Q: Which surface of the target does this antibody Fv cover? The target is a HicA family toxin from a Deltaproteobacteria bacterium.

Target sequence: MNYTGKHLTKAALKLGYMIKEGGKHILVFDPTTGRLISIFPRGKIKKKGTLAAILKQLGVTEAELKNLI

Starting Fv: VH: QVQLKESGPGLVQPSQTLSLTCTVSGFSLTDDHVNWVRQATGRGLEWMGGVLASGRTYYNSALKSRLTITRDTSKSQVFLKMHSLQSEDTATYYCAREEVGDEDTYYALDAWGQGTTVTVSS VL: DIQMTQSPASLSASLGETVTIECRASEDIYKFLAWYQQKPGKSPQLLIYNADTLETGVPSRFSGSGSGTQYSLKINSLQSEDVASYFCQHSFPKQQTFGGGTKLELK

The predicted pose of the binder on its target:
Amino acid sequence: MNYTGKHLTKAALKLGYMIKEGGKHILVFDPTTGRLISIFPRGKIKKKGTLAAILKQLGVTEAELKNLI
Amino acid sequence: QVQLKESGPGLVQPSQTLSLTCTVSGFSLTDDHVNWVRQATGRGLEWMGGVLASGRTYYNSALKSRLTITRDTSKSQVFLKMHSLQSEDTATYYCAREEVGDEDTYYALDAWGQGTTVTVSS
Amino acid sequence: DIQMTQSPASLSASLGETVTIECRASEDIYKFLAWYQQKPGKSPQLLIYNADTLETGVPSRFSGSGSGTQYSLKINSLQSEDVASYFCQHSFPKQQTFGGGTKLELK
């Protein structure tokens, strides 16, 4: 499964995170503290390790991600 | 077209539990967030809590100990249950949608129900 | 929790005047701020989100501005249908807080 920053943004928004666009990257902020918790590109997430780190930062499994998008 | 409608008892007694239903149409509960907001006479708006498109729930810390929000996505309904009512809980109760956008981040209540008035008798 | 202080609590103005309502947050809210209008006997309605973006259908005489902890709602050329209460809201999902409101009346 190939995920993009748009997929991750939709999931993050459904999970209640705050999103800001920073040029070519998406910035994700914790809804309670306002702290930056994840950064990813708008385009395709190419590396499995990068995807795994983003999912951990969002607090979801890949299965949960699929249900949100 | 997006619509939300609150329903429940108009009069309750102190120490009882409030149960309200928000019935929605024009959007799916798995796509957008629904929040509860109340407004007492002579006071402003108070956010109570919400259920997110993901199913996560968030509560106003002042109400968290006695408030539960749930949903039935197949019936397009969101429920509010609040225990230990007191006279200070007399208010108009609204449910409101928070639309989940595609790329822009906004957490705003873009559609509101008409509200239901709940009076807690003394 | 983030506190929202809205001022003034009440405001009287004449048709055609420009009015400004202020909202201050106890800490930076990064423009996650909305404004609502509530006409007498009605539900609130969204005017502005993300501090300065007008909701669809809102007249251009309404505008929002601000950043950090200081935000404003401005109504140019006041109309009679603008008689309402106005509320700001910090819109973080876990800590949403409304300002105390501003009741706008005509002179």
């Amino acid at each position: 499964m190939n995920y993009t920053g748009k997929h991750l943004t939709k999931a993050a928004l459904k999970l209640g995170y705050m999103i800001k666009e920073g040029g070519k990257h998406i910035l994700v902020f914790d809804p309670t503290t306002g702290r930056l918790i994840s950064i990813f590109p708008r385009g395709k997430i190419k590396k499995k390790g990068t995807l795994a780190a983003i999912l951990k930062q969002l607090g979801v499994t890949e299965a949960e991600l699929k249900n949100l998008i | 077209q997006v619509q939300l409608k609150e329903s429940g008892p108009g009069l309750v007694q102190p120490s009882q539990t409030l149960s309200l239903t928000c019935t929605v149409s024009g959007f799916s509960l798995t796509d957008d967030h629904v929040n509860w907001v109340r407004q007492a006479t002579g006071r402003g708006l108070e956010w109570m809590g919400g259920v997110l498109a993901s199913g996560r729930t968030y509560y106003n810390s002042a109400l968290k100990s006695r408030l539960t929000i749930t949903r039935d996505t197949s019936k397009s309904q969101v429920f509010l249950k609040m225990h230990s009512l007191q006279s200070e809980d007399t208010a108009t109760y609204y449910c409101a949608r928070e639309e989940v956008g595609d790329e822009d981040t906004y957490y705003a209540l873009d559609a509101w129900g008409q509200g239901t008035t709940v009076t807690v008798s003394s | 929790d983030i506190q929202m202080t809205q001022s003034p609590a009440s405001l009287s103005a004449s048709l055609g005047e420009t009015v400004t309502i202020e909202c201050r947050a106890s800490e930076d809210i990064y423009k996650f701020l909305a404004w609502y209008q509530q006409k007498p006997g009605k539900s609130p309605q969204l005017l502005i989100y993300n501090a300065d973006t007008l909701e669809t259908g809102v007249p251009s005489r309404f505008s929002g501005s601000g950043s950090g902890t200081q935000y404003s709602l401005k109504i140019n050329s006041l109309q009679s249908e603008d008689v309402a209460s106005y509320f700001c809201q910090h819109s973080f999902p876990k800590q949403q807080t409304f300002g105390g409101g501003t009741k706008l009346e005509l002179k």

A: VH covers the end of a helix around L13, K14 and L15, while VL lies over the strand carrying M18 and the loop at P31 and T32. Binder residues are marked VH or VL, the rest are the target's, and numbering is sequential along each chain. Every structure and outcome here is computed, and nothing is measured.

Q: The first mutant pairs VH G101W with VH Y107I. The glycine grazes L13 and the tyrosine rests on M18. What is the predicted impact on binding strength?

A: It falls sharply, with no reliable pose. The bulky tryptophan may crowd the loop, or the aromatic ring on M18 may be missed.

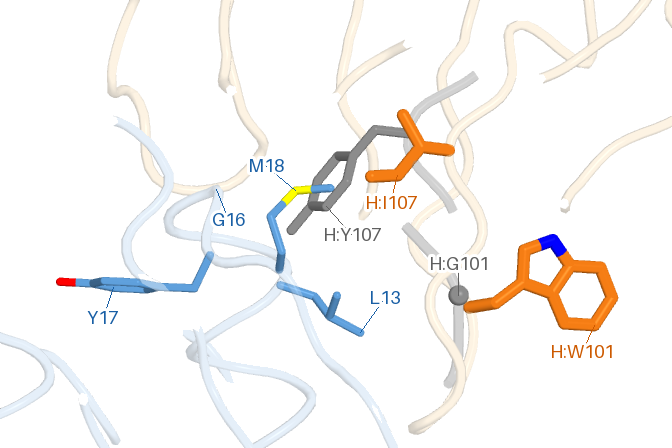
VH Y107I and VH G101W near L13 and M18, with old side chains gray, new ones orange and target residues blue. Each close-up shows one of several predicted models, with close polar atoms joined by dashes; the text counts only contacts that most of the models share.

Q: VH D104 sits near the like-charged E21, and VL F92 lies against M18. What do VH D104T and VL F92D do to the modelled complex?

A: They strengthen it greatly, and this becomes the parent sequence. VL D92 meets P31 and T32, hydrogen bonding to T32 both at its backbone and separately, while VH T104 brushes L13. The new bonds and the relief of charge repulsion could both contribute.

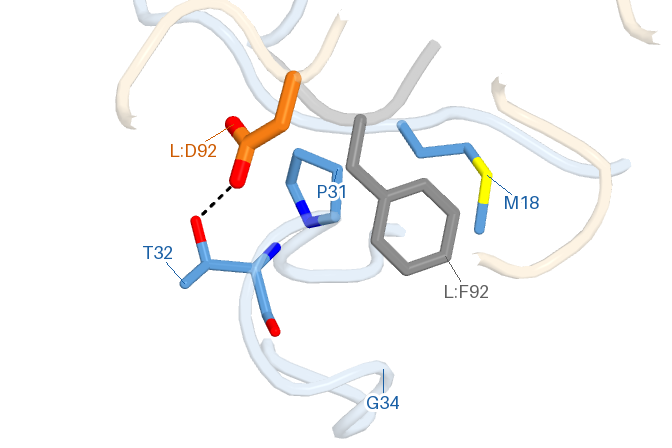
VL F92D beside M18, P31 and T32.

Q: Explain what VH T105F and VL D92N do to predicted binding. The threonine contacts L13 and M18, and the aspartate holds T32.

A: They impair it. VH F105 lies against I19 instead, VL N92 keeps one bond to T32 but loses the backbone one, and VL K94 loses a salt bridge to D30. The neutral amide seems an incomplete substitute for the carboxylate, though the phenylalanine may share the blame.

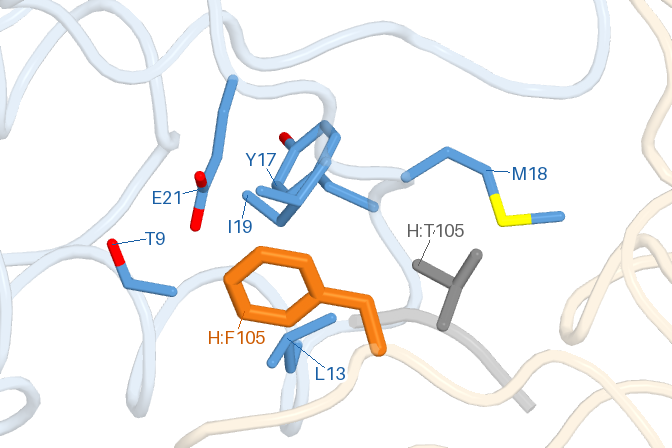
VH T105F near L13, M18 and I19.

Q: VH H33 leans on K14, while VH S54 bonds to the K14 backbone and touches L15. Would VH H33Y with VH S54R hurt the predicted grip?

A: Yes, badly, and no dependable pose emerges. Both side chains grow, probably beyond the room available at the helix end.

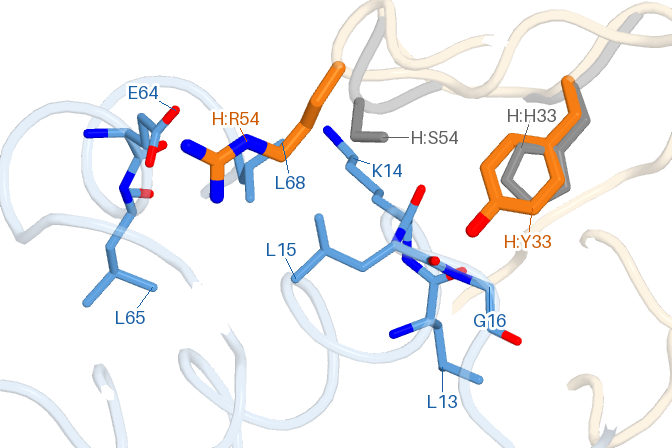
VH S54R and VH H33Y overlaid on the parent pose, around K14 and L15.

Q: How do VH T105S and VL D52N affect predicted binding strength? The threonine contacts L13 and M18, and the aspartate has no lasting contact.

A: It increases, and both mutations enter the parent sequence. VH S105 only skims L13, VL N52 remains out of contact, and VH Y107 loses its packing on Y17. The contacts do not explain the gain.

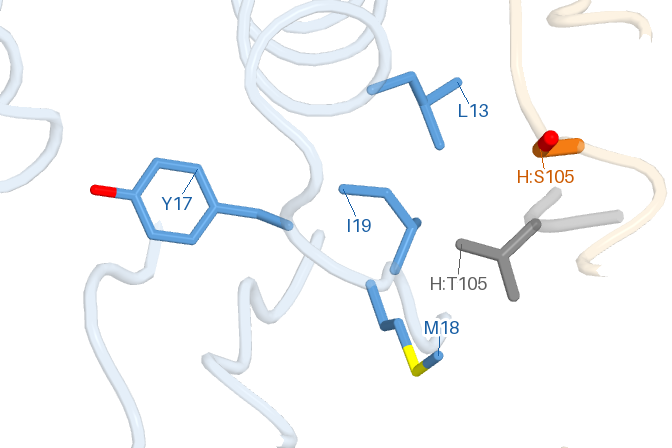
VH T105S near L13, Y17 and M18.

Q: The backbone of VH T30 bonds to K14, and VL D92 holds T32. What do VH T30N and VL D92P do to the modelled complex?

A: They weaken it. VH N30 preserves the backbone bond, but VL P92 touches only P31. Proline has no side-chain hydrogen bonding group, so losing T32 is the likelier cause.

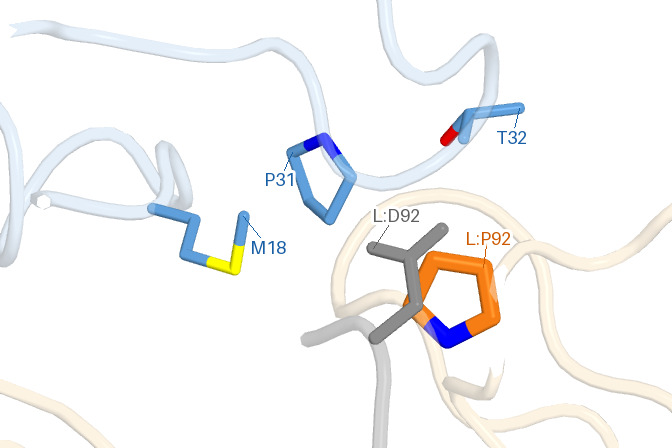
VL D92P beside P31 and T32.

Q: VH L52 and VH S54 both touch L15, and the serine also bonds to K14. What do VH L52F and VH S54R mean for predicted binding?

A: They impair it severely, leaving no trustworthy pose. Both mutants with this arginine lose the pose, which suggests it fits poorly, although each has a second enlarged side chain.

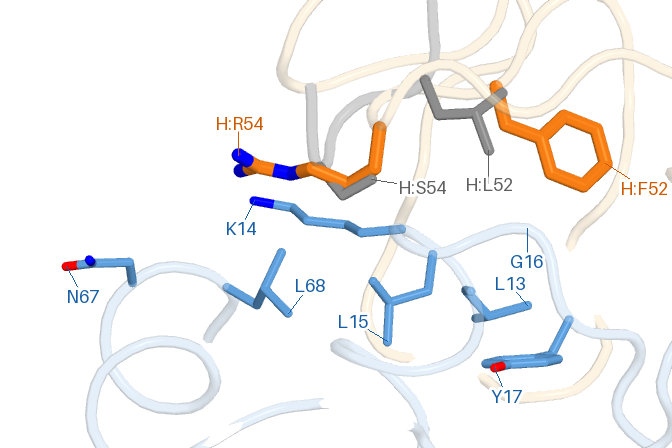
VH S54R and VH L52F around K14, L15 and L68.

Q: VH H33 lies against K14, and VH E103 forms a salt bridge with K6 close to E21. Would VH H33R with VH E103D loosen the predicted grip?

A: Yes, drastically, and the pose becomes uncertain. Arginine would put positive charge beside K14, and the shorter aspartate may not reach K6.

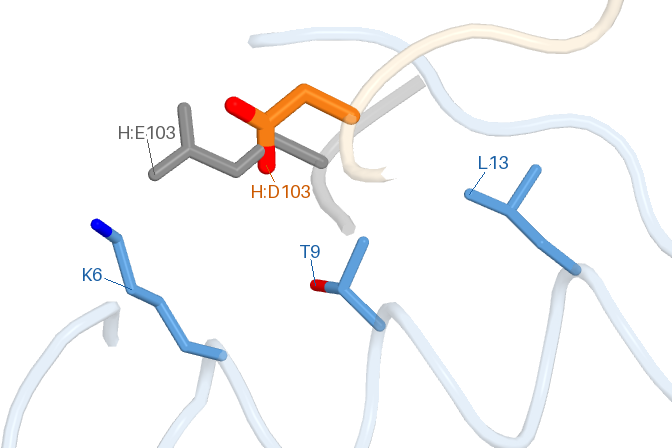
VH E103D near K6, T9 and L13.

Q: VH S105 skims L13 and VH Y107 rests on M18. What is the expected impact of VH S105V and VH Y107L on binding strength?

A: It decreases. The valine reaches M18 and I19, but the leucine leaves M18 and scarcely meets P31. The valine's added packing apparently cannot replace the aromatic ring.

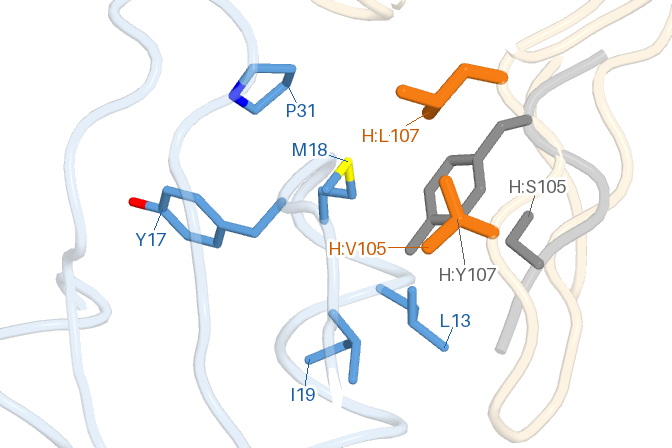
VH Y107L and VH S105V near M18, I19 and P31.

Q: Neither VL Y30 nor VL S91 has a persistent contact in the parent sequence. What do VL Y30D and VL S91Y do to the modelled complex?

A: They weaken it. VL D30 gains a salt bridge to K20, VL Y91 makes no stable contact, and VH Y106 displaces VH Y107 on M18. That rearrangement may cost more than the salt bridge returns.

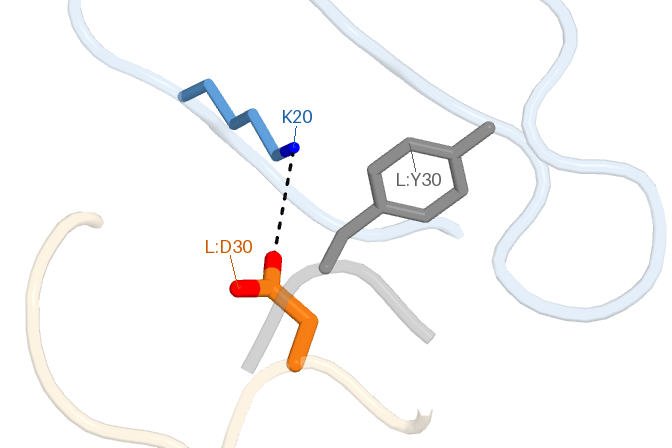
VL Y30D beside K20.

Q: VH L52 and VH R56 both contact L15, and the arginine bonds to the G59 backbone. Explain the predicted effect of VH L52A and VH R56N.

A: Binding is heavily impaired. The alanine only grazes K14 and the asparagine only grazes L15, though VH Y58 finds the L15 backbone. The shorter side chains probably leave L15 poorly covered and G59 out of reach.

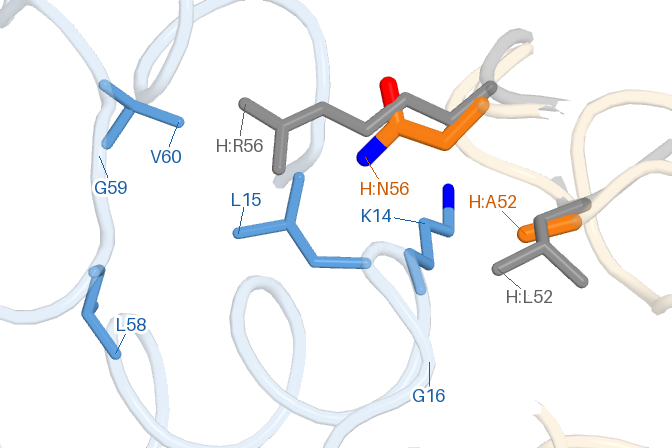
VH R56N and VH L52A around K14, L15 and G59.

Q: Would VH S105D with VL D92E hurt the predicted grip? The serine skims L13, and the aspartate bonds to T32.

A: Yes, considerably. VH D105 just brushes I19, and VL E92 retains only P31. Glutamate keeps the charge yet loses the T32 bonds, so length seems to matter. A charge near the hydrophobic I19 may add to the cost.

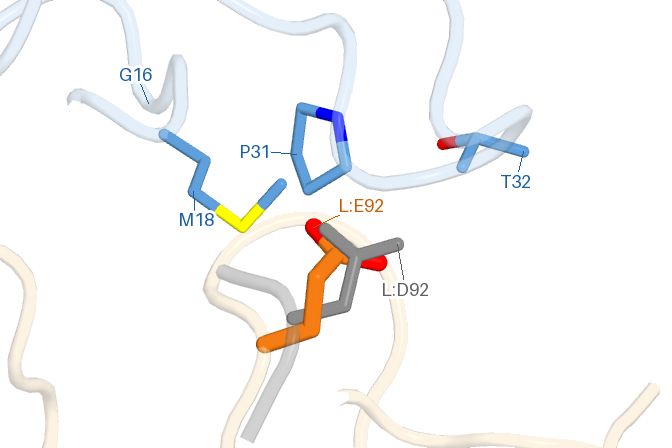
VL D92E beside P31 and T32.

Q: VH Y107 rests on M18, while VL Y30 has no regular partner. How do VH Y107W and VL Y30K affect predicted binding strength?

A: It is essentially unaffected, and the parent sequence stays. Tryptophan covers M18 and P31, the lysine finds no steady partner, and VH R56 gains a bond to the L58 backbone. Another large aromatic appears acceptable over M18.

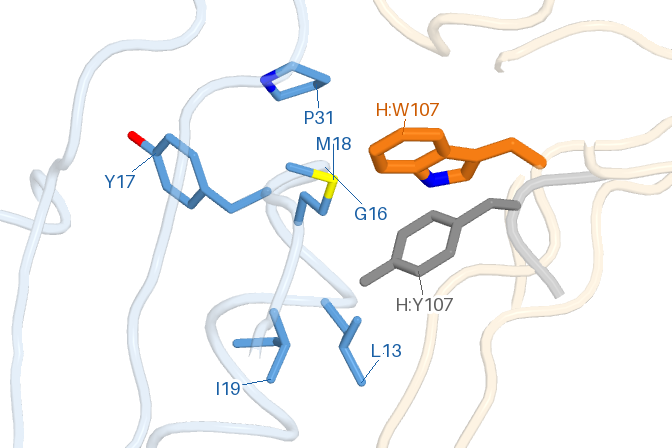
VH Y107W near M18 and P31.

Q: VH S54 bonds to K14 and VL D92 to T32. What do VH S54N and VL D92A do to the modelled complex?

A: They weaken it greatly. The asparagine keeps only L15 and the alanine only P31, while VH R56 loses L15 and G59. Both sets of hydrogen bonds vanish together, which likely explains the size of the drop.

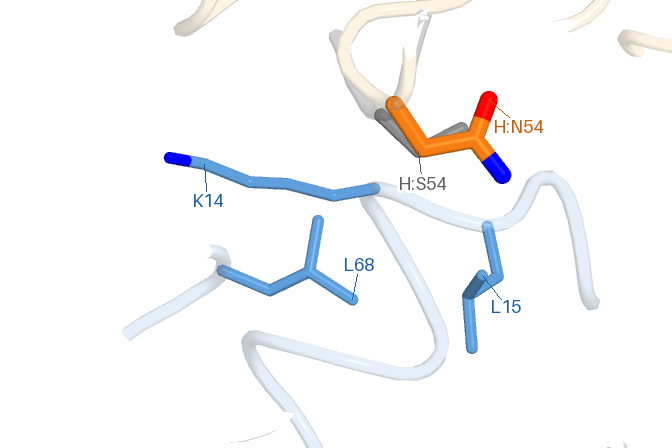
VH S54N beside K14, L15 and L68.

Q: VH H33 leans on K14 and VL P93 on G16. Explain what VH H33L and VL P93N do to predicted binding.

A: They impair it severely, with no convincing pose. Every replacement tried for this histidine accompanies a lost pose, hinting at a specific fit, but losing the rigid proline could also matter.

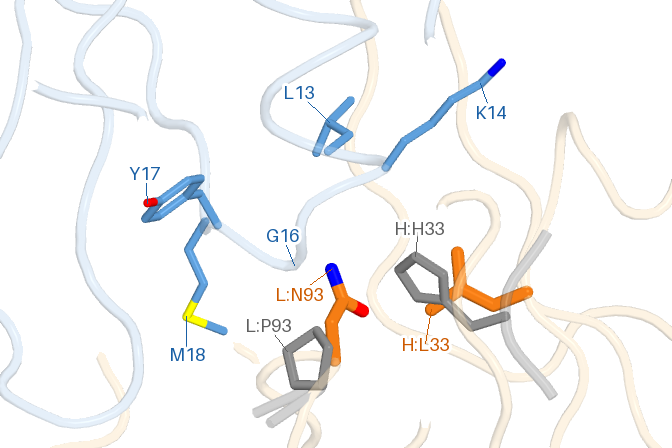
VL P93N and VH H33L around K14 and G16.

Q: VH E98 has no lasting contact, and VL F32 touches M18. Would VH E98T with VL F32L hurt the predicted grip?

A: No, they improve it, giving a new parent sequence. VL L32 contacts both M18 and P31, VL Y30 settles on F29 and P31, and VL K94 gains a bond to T32. The smaller leucine may let VL sit closer, although VH T98, still out of contact, could help indirectly.

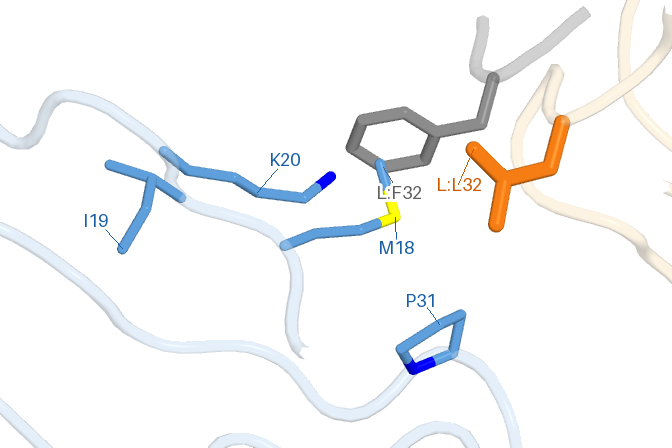
VL F32L near M18, K20 and P31.

Q: VH T104 brushes L13, while VH Y107 rests on M18 and now bonds to the Y17 backbone. What is the expected impact of VH T104V and VH Y107F?

A: Binding strength decreases. The valine still brushes L13, and the phenylalanine covers G16, M18 and P31 without bonding to Y17. VH S105 gains M18 and I19, but VH L52 loses L15 and VL Y30 loses F29 and P31. The missing tyrosine hydroxyl plausibly contributes.

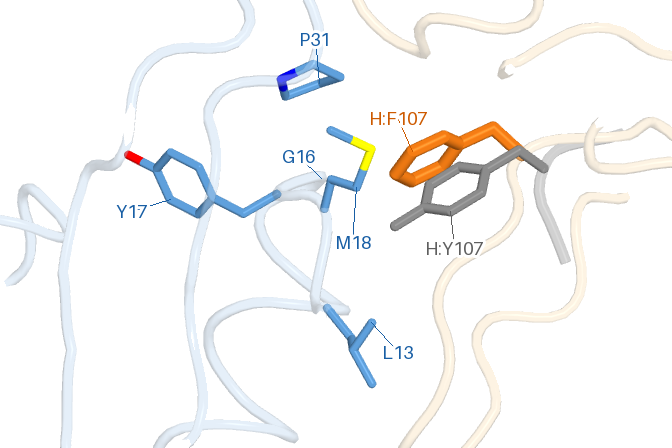
VH Y107F near G16, Y17, M18 and P31.

Q: VH G101 grazes L13, and VL L32 contacts M18 and P31. What do VH G101S and VL L32G do to the modelled complex?

A: They weaken it sharply. The serine still grazes L13, but the glycine holds nothing. VH Y107 slips from M18 to G16, and VL Y30 trades F29 for T33. Removing the leucine side chain probably undermines the packing around M18.

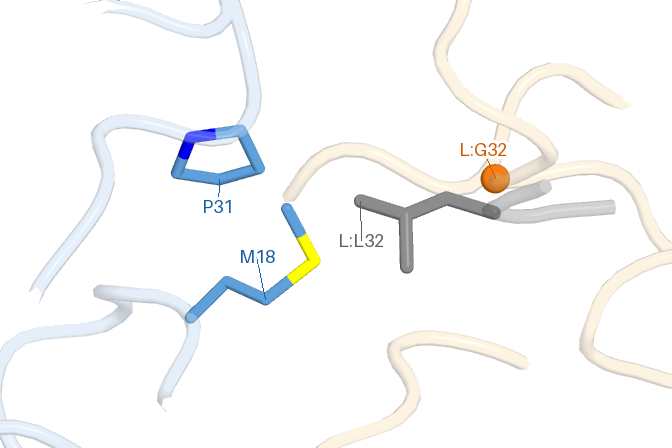
VL L32G beside M18 and P31.

Q: Which design comes out best?

A: The one carrying VH E98T, VH D104T, VH T105S, VL F32L, VL D52N and VL F92D. It is predicted to bind far better than the start, with a confidently modelled interface.

Its sequence: VH: QVQLKESGPGLVQPSQTLSLTCTVSGFSLTDDHVNWVRQATGRGLEWMGGVLASGRTYYNSALKSRLTITRDTSKSQVFLKMHSLQSEDTATYYCARTEVGDETSYYALDAWGQGTTVTVSS VL: DIQMTQSPASLSASLGETVTIECRASEDIYKLLAWYQQKPGKSPQLLIYNANTLETGVPSRFSGSGSGTQYSLKINSLQSEDVASYFCQHSDPKQQTFGGGTKLELK

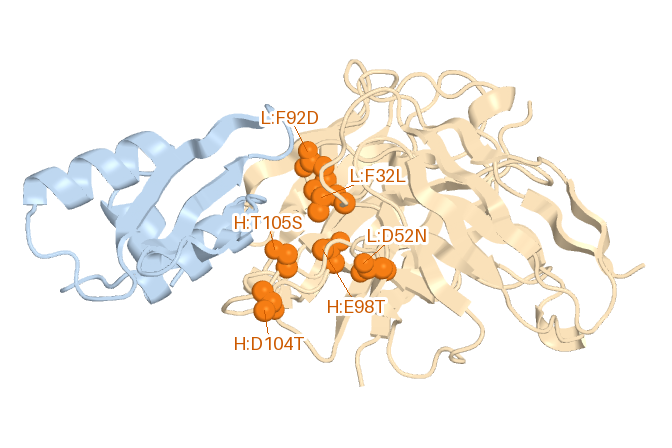
The whole final complex, with the target pale blue, the binder pale orange and the changed side chains as orange spheres.

Q: What does this target want from a binder?

A: The mutations come in pairs, so individual preferences are inferences. At the helix end, the predictions favor surrounding K14 with the salt bridge from VH D31, the histidine at VH 33 and a small serine at VH 54 that bonds to the backbone. VH L52 and VH R56 cover L15, and VH V100 covers L13.

Over M18, they favor a large aromatic with a hydrogen bond donor at VH 107, tyrosine or tryptophan, and a medium hydrophobic side chain such as leucine at VL 32. At T32, they favor the short carboxylate of VL D92, with VL K94 bridging to D30. Serine does best among the residues tried at VH 105.

They disfavor added bulk around K14 and L15, shortening the side chains that cover L15, stripping the packing from M18, and replacing VL D92, even with asparagine or glutamate.